Student: The target is a hydrogenase maturation factor from Caballeronia, or possibly one domain of it: MKRTYAYRGFSIVVETDAAIESSRKTTVGSTDGYFAIVQIATLEGEPITSPVRLTAFGERPFATEADTLMAGHSAGQRIIEDVLNADRDGQSDARK

The starting nanobody, numbered sequentially, is: QVQLAESGGGLVQAGGSLRLSCAASGRTFIFLEWGWFRQAPGKERDFVAGINGYDNSIYYADSVKGRFTITRDNYKNTLYLQMDSLKPEDTAVYYCKGYDFDAGGLDSIDVWGQGTLVTVSS

Backbone model:
């Protein structure tokens, strides 16, 4: 699944990536959870960051697709804050 | 460049306690994920505990739940691991790891400390 959110003049693109046990037979509704793939883009859709992979419990997938999207949205907002702060610091940091 | 430095390791008897510290240096924003891993001799590196910086959720490996406590001090830019009720099985090199967004490269990076040895004698 892929969702796009607007935040502070950017788009947060969140894609869910299903985690599947490699030795497991496919069953109805069976999945080990989801990873979040987060990428920041312009409002016109042009990517400005590399994709960032997120997990829960360090290396564990999120339990639900809804939790995965929420985590990706929150992380995307945090990434945008970092980009905006670094851009301001880079402009003011010309003296360093 | 962000760097991580662990401290607080040592020799302790079973049932004892230690507190590990991981100091982040350089120009840092809150890590996306900041946590502890450990590697016993001849074993793969295992997750111990971590904090997600984007929602402040805290996670523990099942083997340490109730015995270890992770905390973060944003003023000192330091991550802590309080280890109580230590067992010989906890003997390992403990590594601090940060998963960061590098705004200069517009990409994510892994940052690892050098490790601190914890030895738990029976």

Tutor: Every structure and binding effect here is computed rather than measured.

Student: Weaker or stronger: the binder with G53Q, Y54P and L106M?

Tutor: Weaker, by prediction. In CDR2, Gln53 loses glycine's backbone hydrogen bond to target Arg78. Tyr54 lay against target Leu54, Ala71, Ser74 and Ala75 and hydrogen-bonded to Thr55's backbone; proline keeps only Ser74 and Ala75. In CDR3, Met106 adds target Val83, apparently too little compensation.

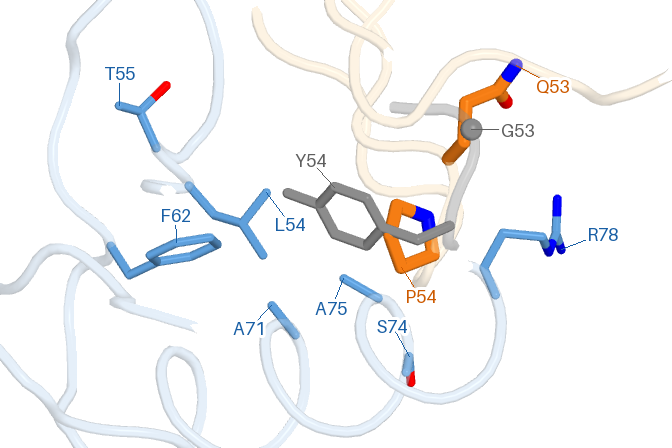
Y54P and G53Q near target Leu54, Ala75 and Arg78, with old side chains gray, new ones orange and target residues blue. Here and below, any dashes link polar atoms that lie close in one sampled model; the text counts only contacts that most of the models share.

Student: Would the E33D, Y54N mutant outcompete the parent?

Tutor: No, it would plausibly lose badly, and it has no reliable pose. CDR1's Glu33 hydrogen-bonded to target Thr55, which a shorter aspartate may not reach. Asparagine also lacks Tyr54's broad packing surface.

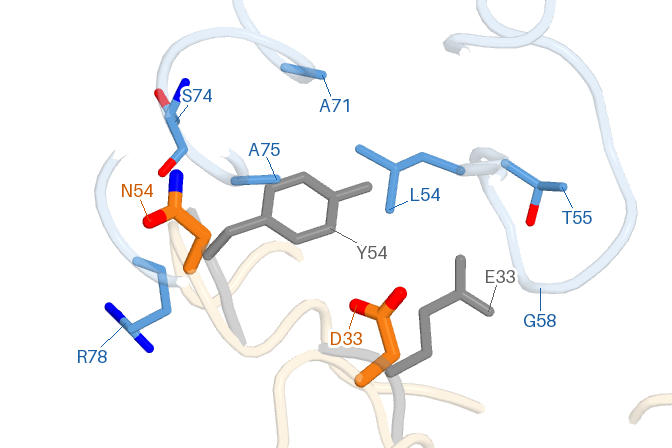
Y54N and E33D overlaid on the parent's pose, near target Leu54, Thr55 and Ala75.

Student: Does binding survive Y54T, Y59M and S108M intact?

Tutor: No, predicted binding weakens sharply, leaving the pose uncertain. Besides Tyr54's ring, the binder gives up Tyr59, which rested on target Ala56 and Phe57, and enlarges Ser108 beside target Val52. Any of these could contribute.

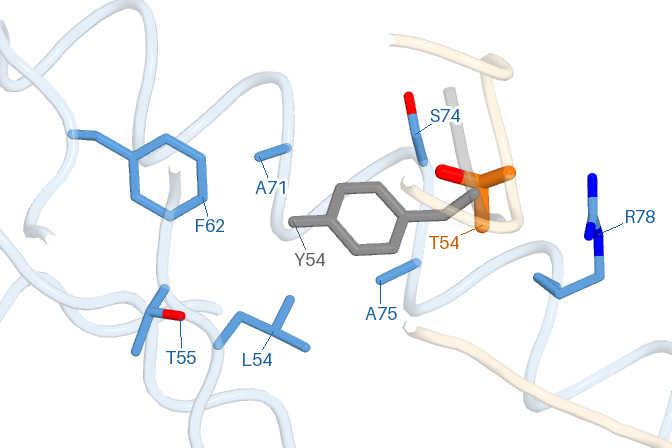
Y54T overlaid on the parent's pose, near target Leu54, Ala71 and Ala75.

Student: Is it weaker or stronger with A103S and I109F, both in CDR3?

Tutor: Stronger in the model, so this becomes the parent. Ala103 only grazed target Asp82, Val83 and Ala86, whereas serine settles against Asp82, perhaps because a hydroxyl suits that polar neighbor. Neither residue at binder position 109 makes lasting contact, so the credit is unclear.

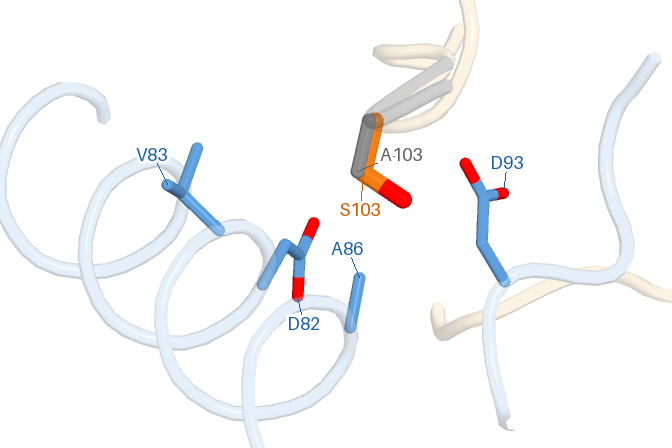
A103S beside target Asp82, Val83 and Ala86.

Student: Would G53N with L106G outcompete this parent?

Tutor: No, it would plausibly lose. Asn53 restores a backbone hydrogen bond to target Arg78 that this parent lacks. Gly106 keeps the backbone bond to target Ser50 but loses leucine's packing on Thr49, which may outweigh the scattered gains.

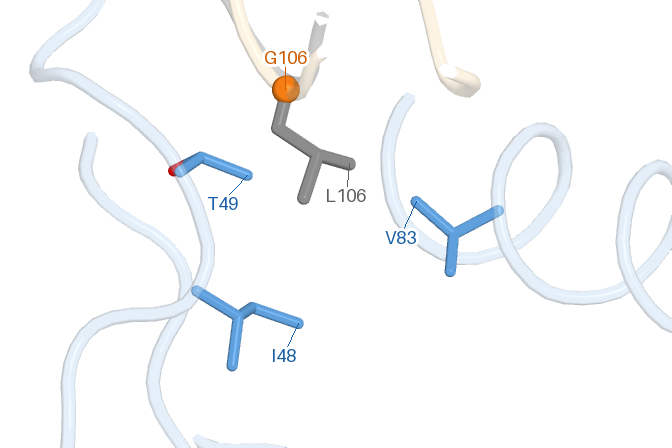
L106G beside target Ile48, Thr49 and Val83.

Student: Does binding survive D55I, N56D and L106G?

Tutor: No, it is predicted to weaken greatly. Ile55 reaches target Phe62, Met70 and Ala71, where aspartate made no stable contact, and binder position 56 stays uninvolved. Gly106 again loses target Thr49, but the contacts don't explain so large a drop.

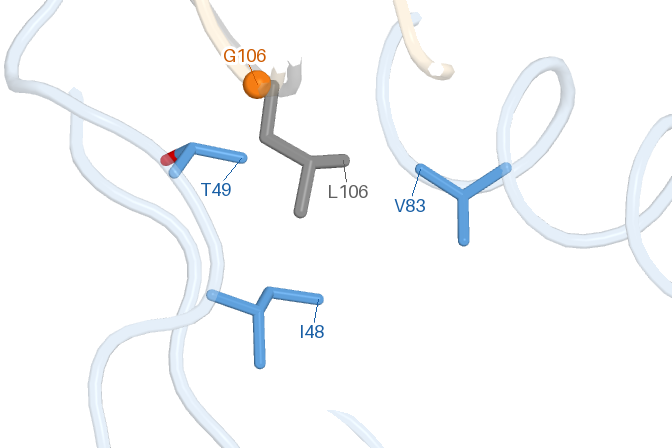
L106G near target Thr49 and Val83.

Student: Weaker or stronger with Y54L, D55N and L106I?

Tutor: Much weaker, by prediction, with no dependable pose. Leucine is hydrophobic but may not replace Tyr54's flat ring against the target helix at Ala71 to Ala75. Ile106 also alters the side chain that met target Thr49, so the cause is unsettled.

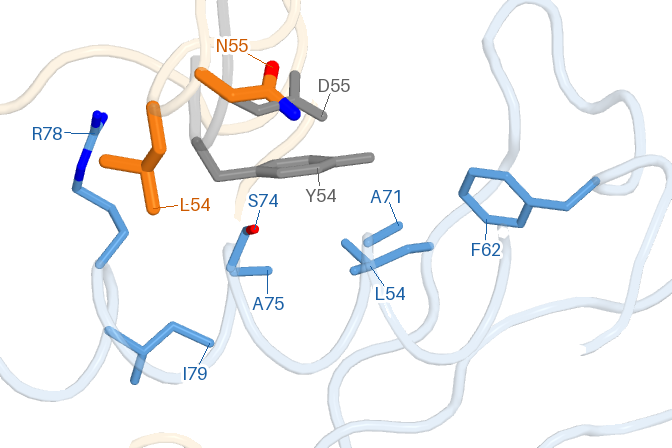
Y54L and D55N overlaid on the parent's pose, near target Phe62, Ala71 and Ala75.

Student: Would F29Y, D55Y and D100Q together beat the parent?

Tutor: No, they would plausibly lose heavily, and no clear pose emerges. Gln100 removes a negative charge near target Asp82, which ought to help. Binder Phe29 and Asp55 made little or no contact, so the old contacts don't explain this.

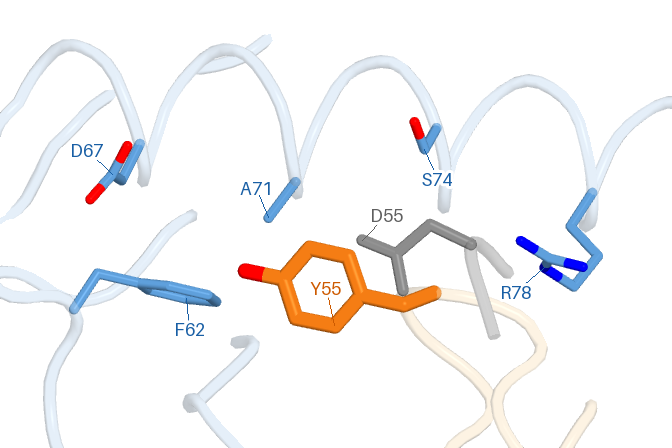
D55Y near target Phe62, Asp67 and Ala71.

Student: Does binding come through F29Q, N52L and L106Y intact?

Tutor: No, the modelled binding weakens. Leu52 packs against target Phe57, which asparagine only brushed. Gln29 stays peripheral, and Tyr106 keeps leucine's contacts with target Thr49 and Ser50. These contacts give no evident reason for the decline.

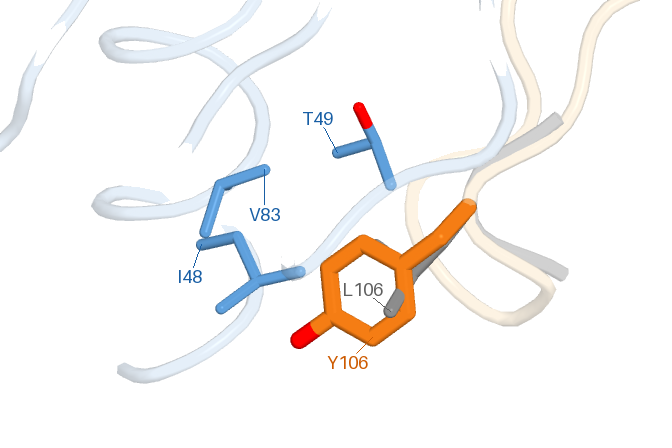
L106Y beside target Ile48, Thr49 and Val83.

Student: Weaker or stronger with N52E, F101E and L106A?

Tutor: Far weaker in the prediction, without a trustworthy pose. CDR3's Phe101 sat among target Thr49, Val52, Ile79 and Val83. Putting a charge in that largely hydrophobic patch near Asp82 is probably costly, though Glu52 and the shortened Ala106 may contribute.

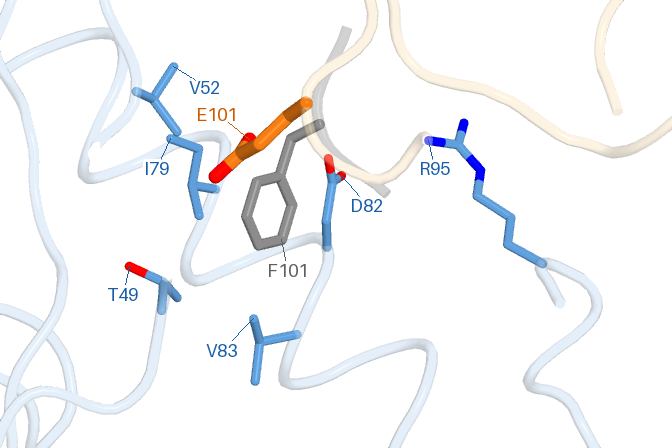
F101E overlaid on the parent's pose, near target Val52, Ile79 and Val83.

Student: Would the F29E, I51M, G104Y mutant outcompete the parent?

Tutor: No, it would plausibly lose by a wide margin, and its pose is unresolved. All three positions had marginal contact at most. Glu29 might repel target Asp82, or replacing Gly104 might strain CDR3, but both are guesses.

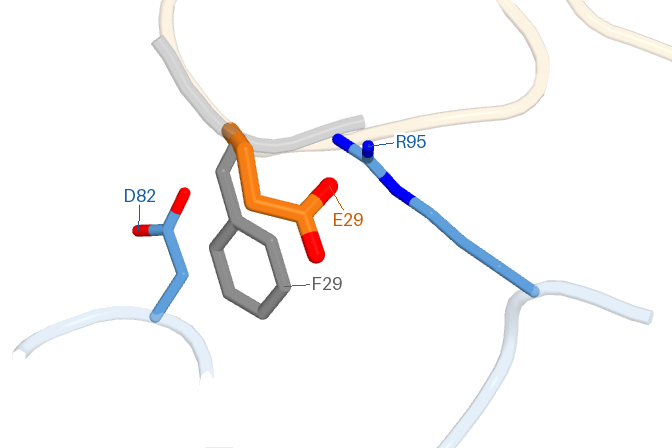
F29E overlaid on the parent's pose, near target Asp82 and Arg95.

Student: Does binding survive I30L, D100V and D107T?

Tutor: Yes, and it is predicted to improve, making this the parent. CDR1's Ile30 merely skimmed target Arg78, while leucine lies against Arg78, Ile79 and Asp82. Val100 removes the like charge near Asp82, and Thr107 loosens contact with target Ser50. Better packing and less repulsion may both help.

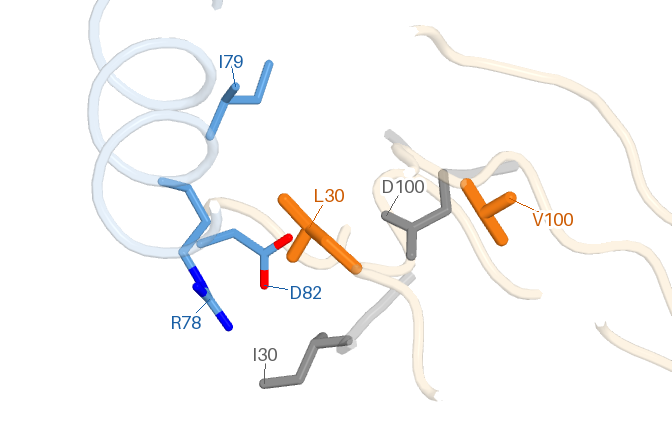
I30L and D100V near target Arg78, Ile79 and Asp82, with the old binder overlaid on the new pose.

Student: Weaker or stronger with W34F and L106V?

Tutor: Weaker, as modelled. Phe34 grazes target Phe57 as tryptophan did, and Val106 retains target Thr49 and Ser50. The contacts don't account for it, though shrinking Trp34 could disturb the nanobody's own packing.

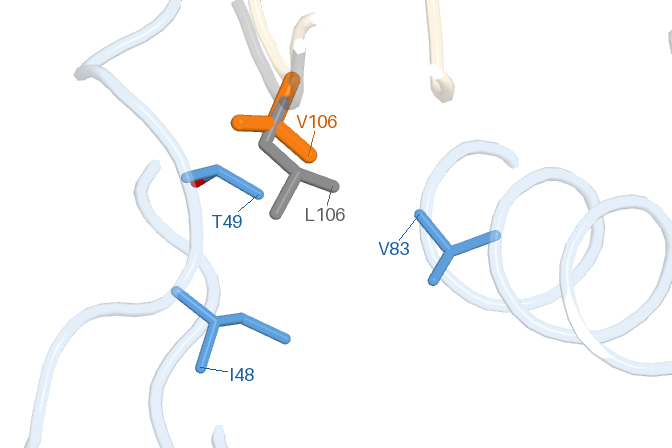
L106V beside target Ile48, Thr49 and Val83.

Student: Would L32F, G53E and L106F outcompete the parent?

Tutor: No, they would plausibly fall far behind. Phe32 reaches target Val52, Leu54, Ala75 and Ile79, well beyond leucine's light touch. Glu53 makes a backbone hydrogen bond to target Arg78, and Phe106 adds Val83. However, binder Tyr99, Phe101 and Ser103 lose target Val52, Val83 and Asp82 respectively, suggesting that the new rings crowd CDR3.

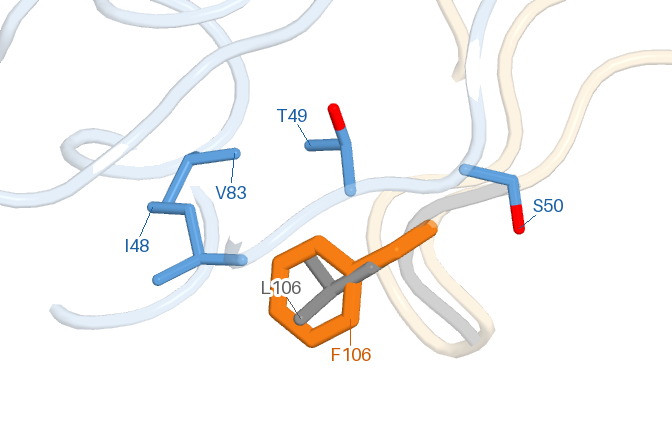
L106F beside target Thr49, Ser50 and Val83.

Student: Does binding survive L30T, L32Q and K97H intact?

Tutor: No, it drops steeply in the prediction, with no convincing pose. Both leucines lay by target Ile79, so polar replacements probably suit that hydrophobic surface poorly. Binder Lys97 had no regular contact, and its share is unknown.

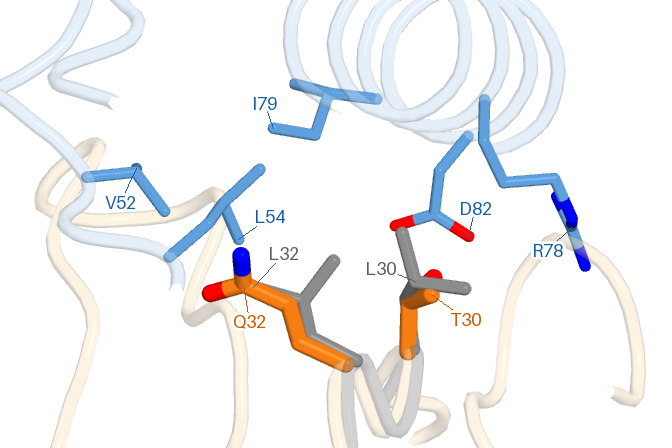
L30T and L32Q overlaid on the parent's pose, near target Val52, Arg78 and Ile79.

Student: Weaker or stronger with N52I, Y99A and T107L?

Tutor: Stronger, by prediction, and it becomes the parent. Ala99 surrenders tyrosine's packing on target Val52 and Arg53 and its hydrogen bond to Arg53's backbone, while Leu107 still only brushes Ser50. But Ile52 now rests on target Phe57, and binder Glu33 hydrogen-bonds to Gly58's backbone. Target Glu59 gains packing from framework Phe37 and a salt bridge from Lys97. Removing the ring may let the binder settle against this loop, though no mutant isolates that.

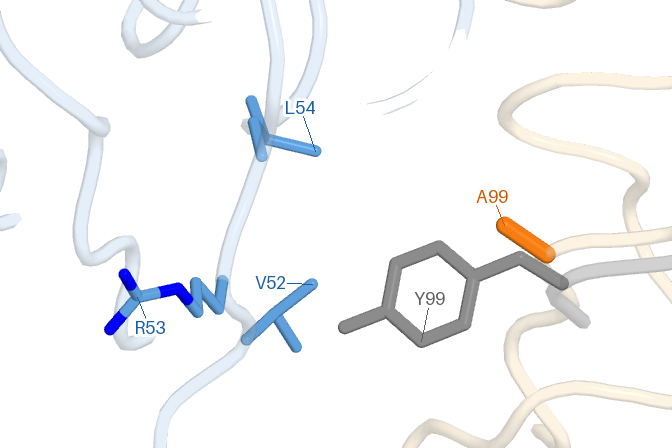
Y99A beside target Val52, Arg53 and Leu54.

Student: Would L32F, E33F and L106Q outcompete that parent?

Tutor: No, they would plausibly lose badly, and the pose becomes uncertain. Phe33 cannot make glutamate's side-chain hydrogen bond to target Gly58. Phe32 may crowd the space by target Ile79, and Gln106 puts a polar group where leucine met Thr49.

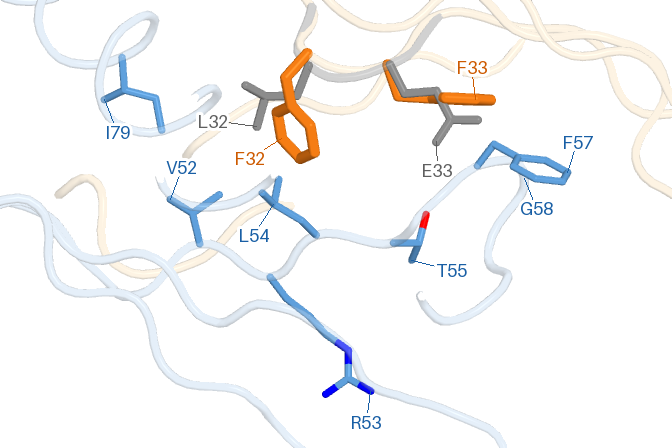
L32F and E33F overlaid on the parent's pose, near target Phe57, Gly58 and Ile79.

Student: Which design comes out best?

Tutor: The one carrying I30L, N52I, Y99A, D100V, A103S, T107L and I109F, with position 107 originally aspartate. It has a confidently modelled interface and is predicted to bind far better than the start: QVQLAESGGGLVQAGGSLRLSCAASGRTFLFLEWGWFRQAPGKERDFVAGIIGYDNSIYYADSVKGRFTITRDNYKNTLYLQMDSLKPEDTAVYYCKGAVFDSGGLLSFDVWGQGTLVTVSS

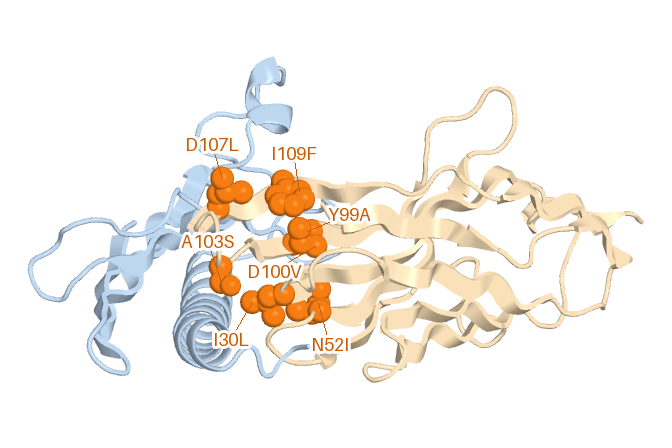
The final complex, with the target pale blue, the binder pale orange and side chains that differ from the start as orange spheres.

Student: What does this target want from a binder?

Tutor: The predictions favor hydrophobic packing along its helix: binder Tyr54 against Ala71, Ser74, Ala75 and Arg78, leucines 30 and 32 against Ile79, and Phe101 among Thr49, Val52, Ile79 and Val83. Near target Asp82, they favor a small polar Ser103 and an uncharged position 100. Binder Leu106 covers target Thr49 while its backbone pairs with Ser50.

Target Phe57 takes hydrophobic or aromatic partners, namely binder Phe47, Ile52 and Tyr59. Binder Glu33 hydrogen-bonds to the neighboring Gly58, and Lys97 supplies a positive charge for target Glu59.

The predictions disfavor replacing binder Tyr54, Glu33 or Leu106, charging position 101, and putting bulky or polar residues at 32. Those changes always came with others, so each individual lesson remains an inference.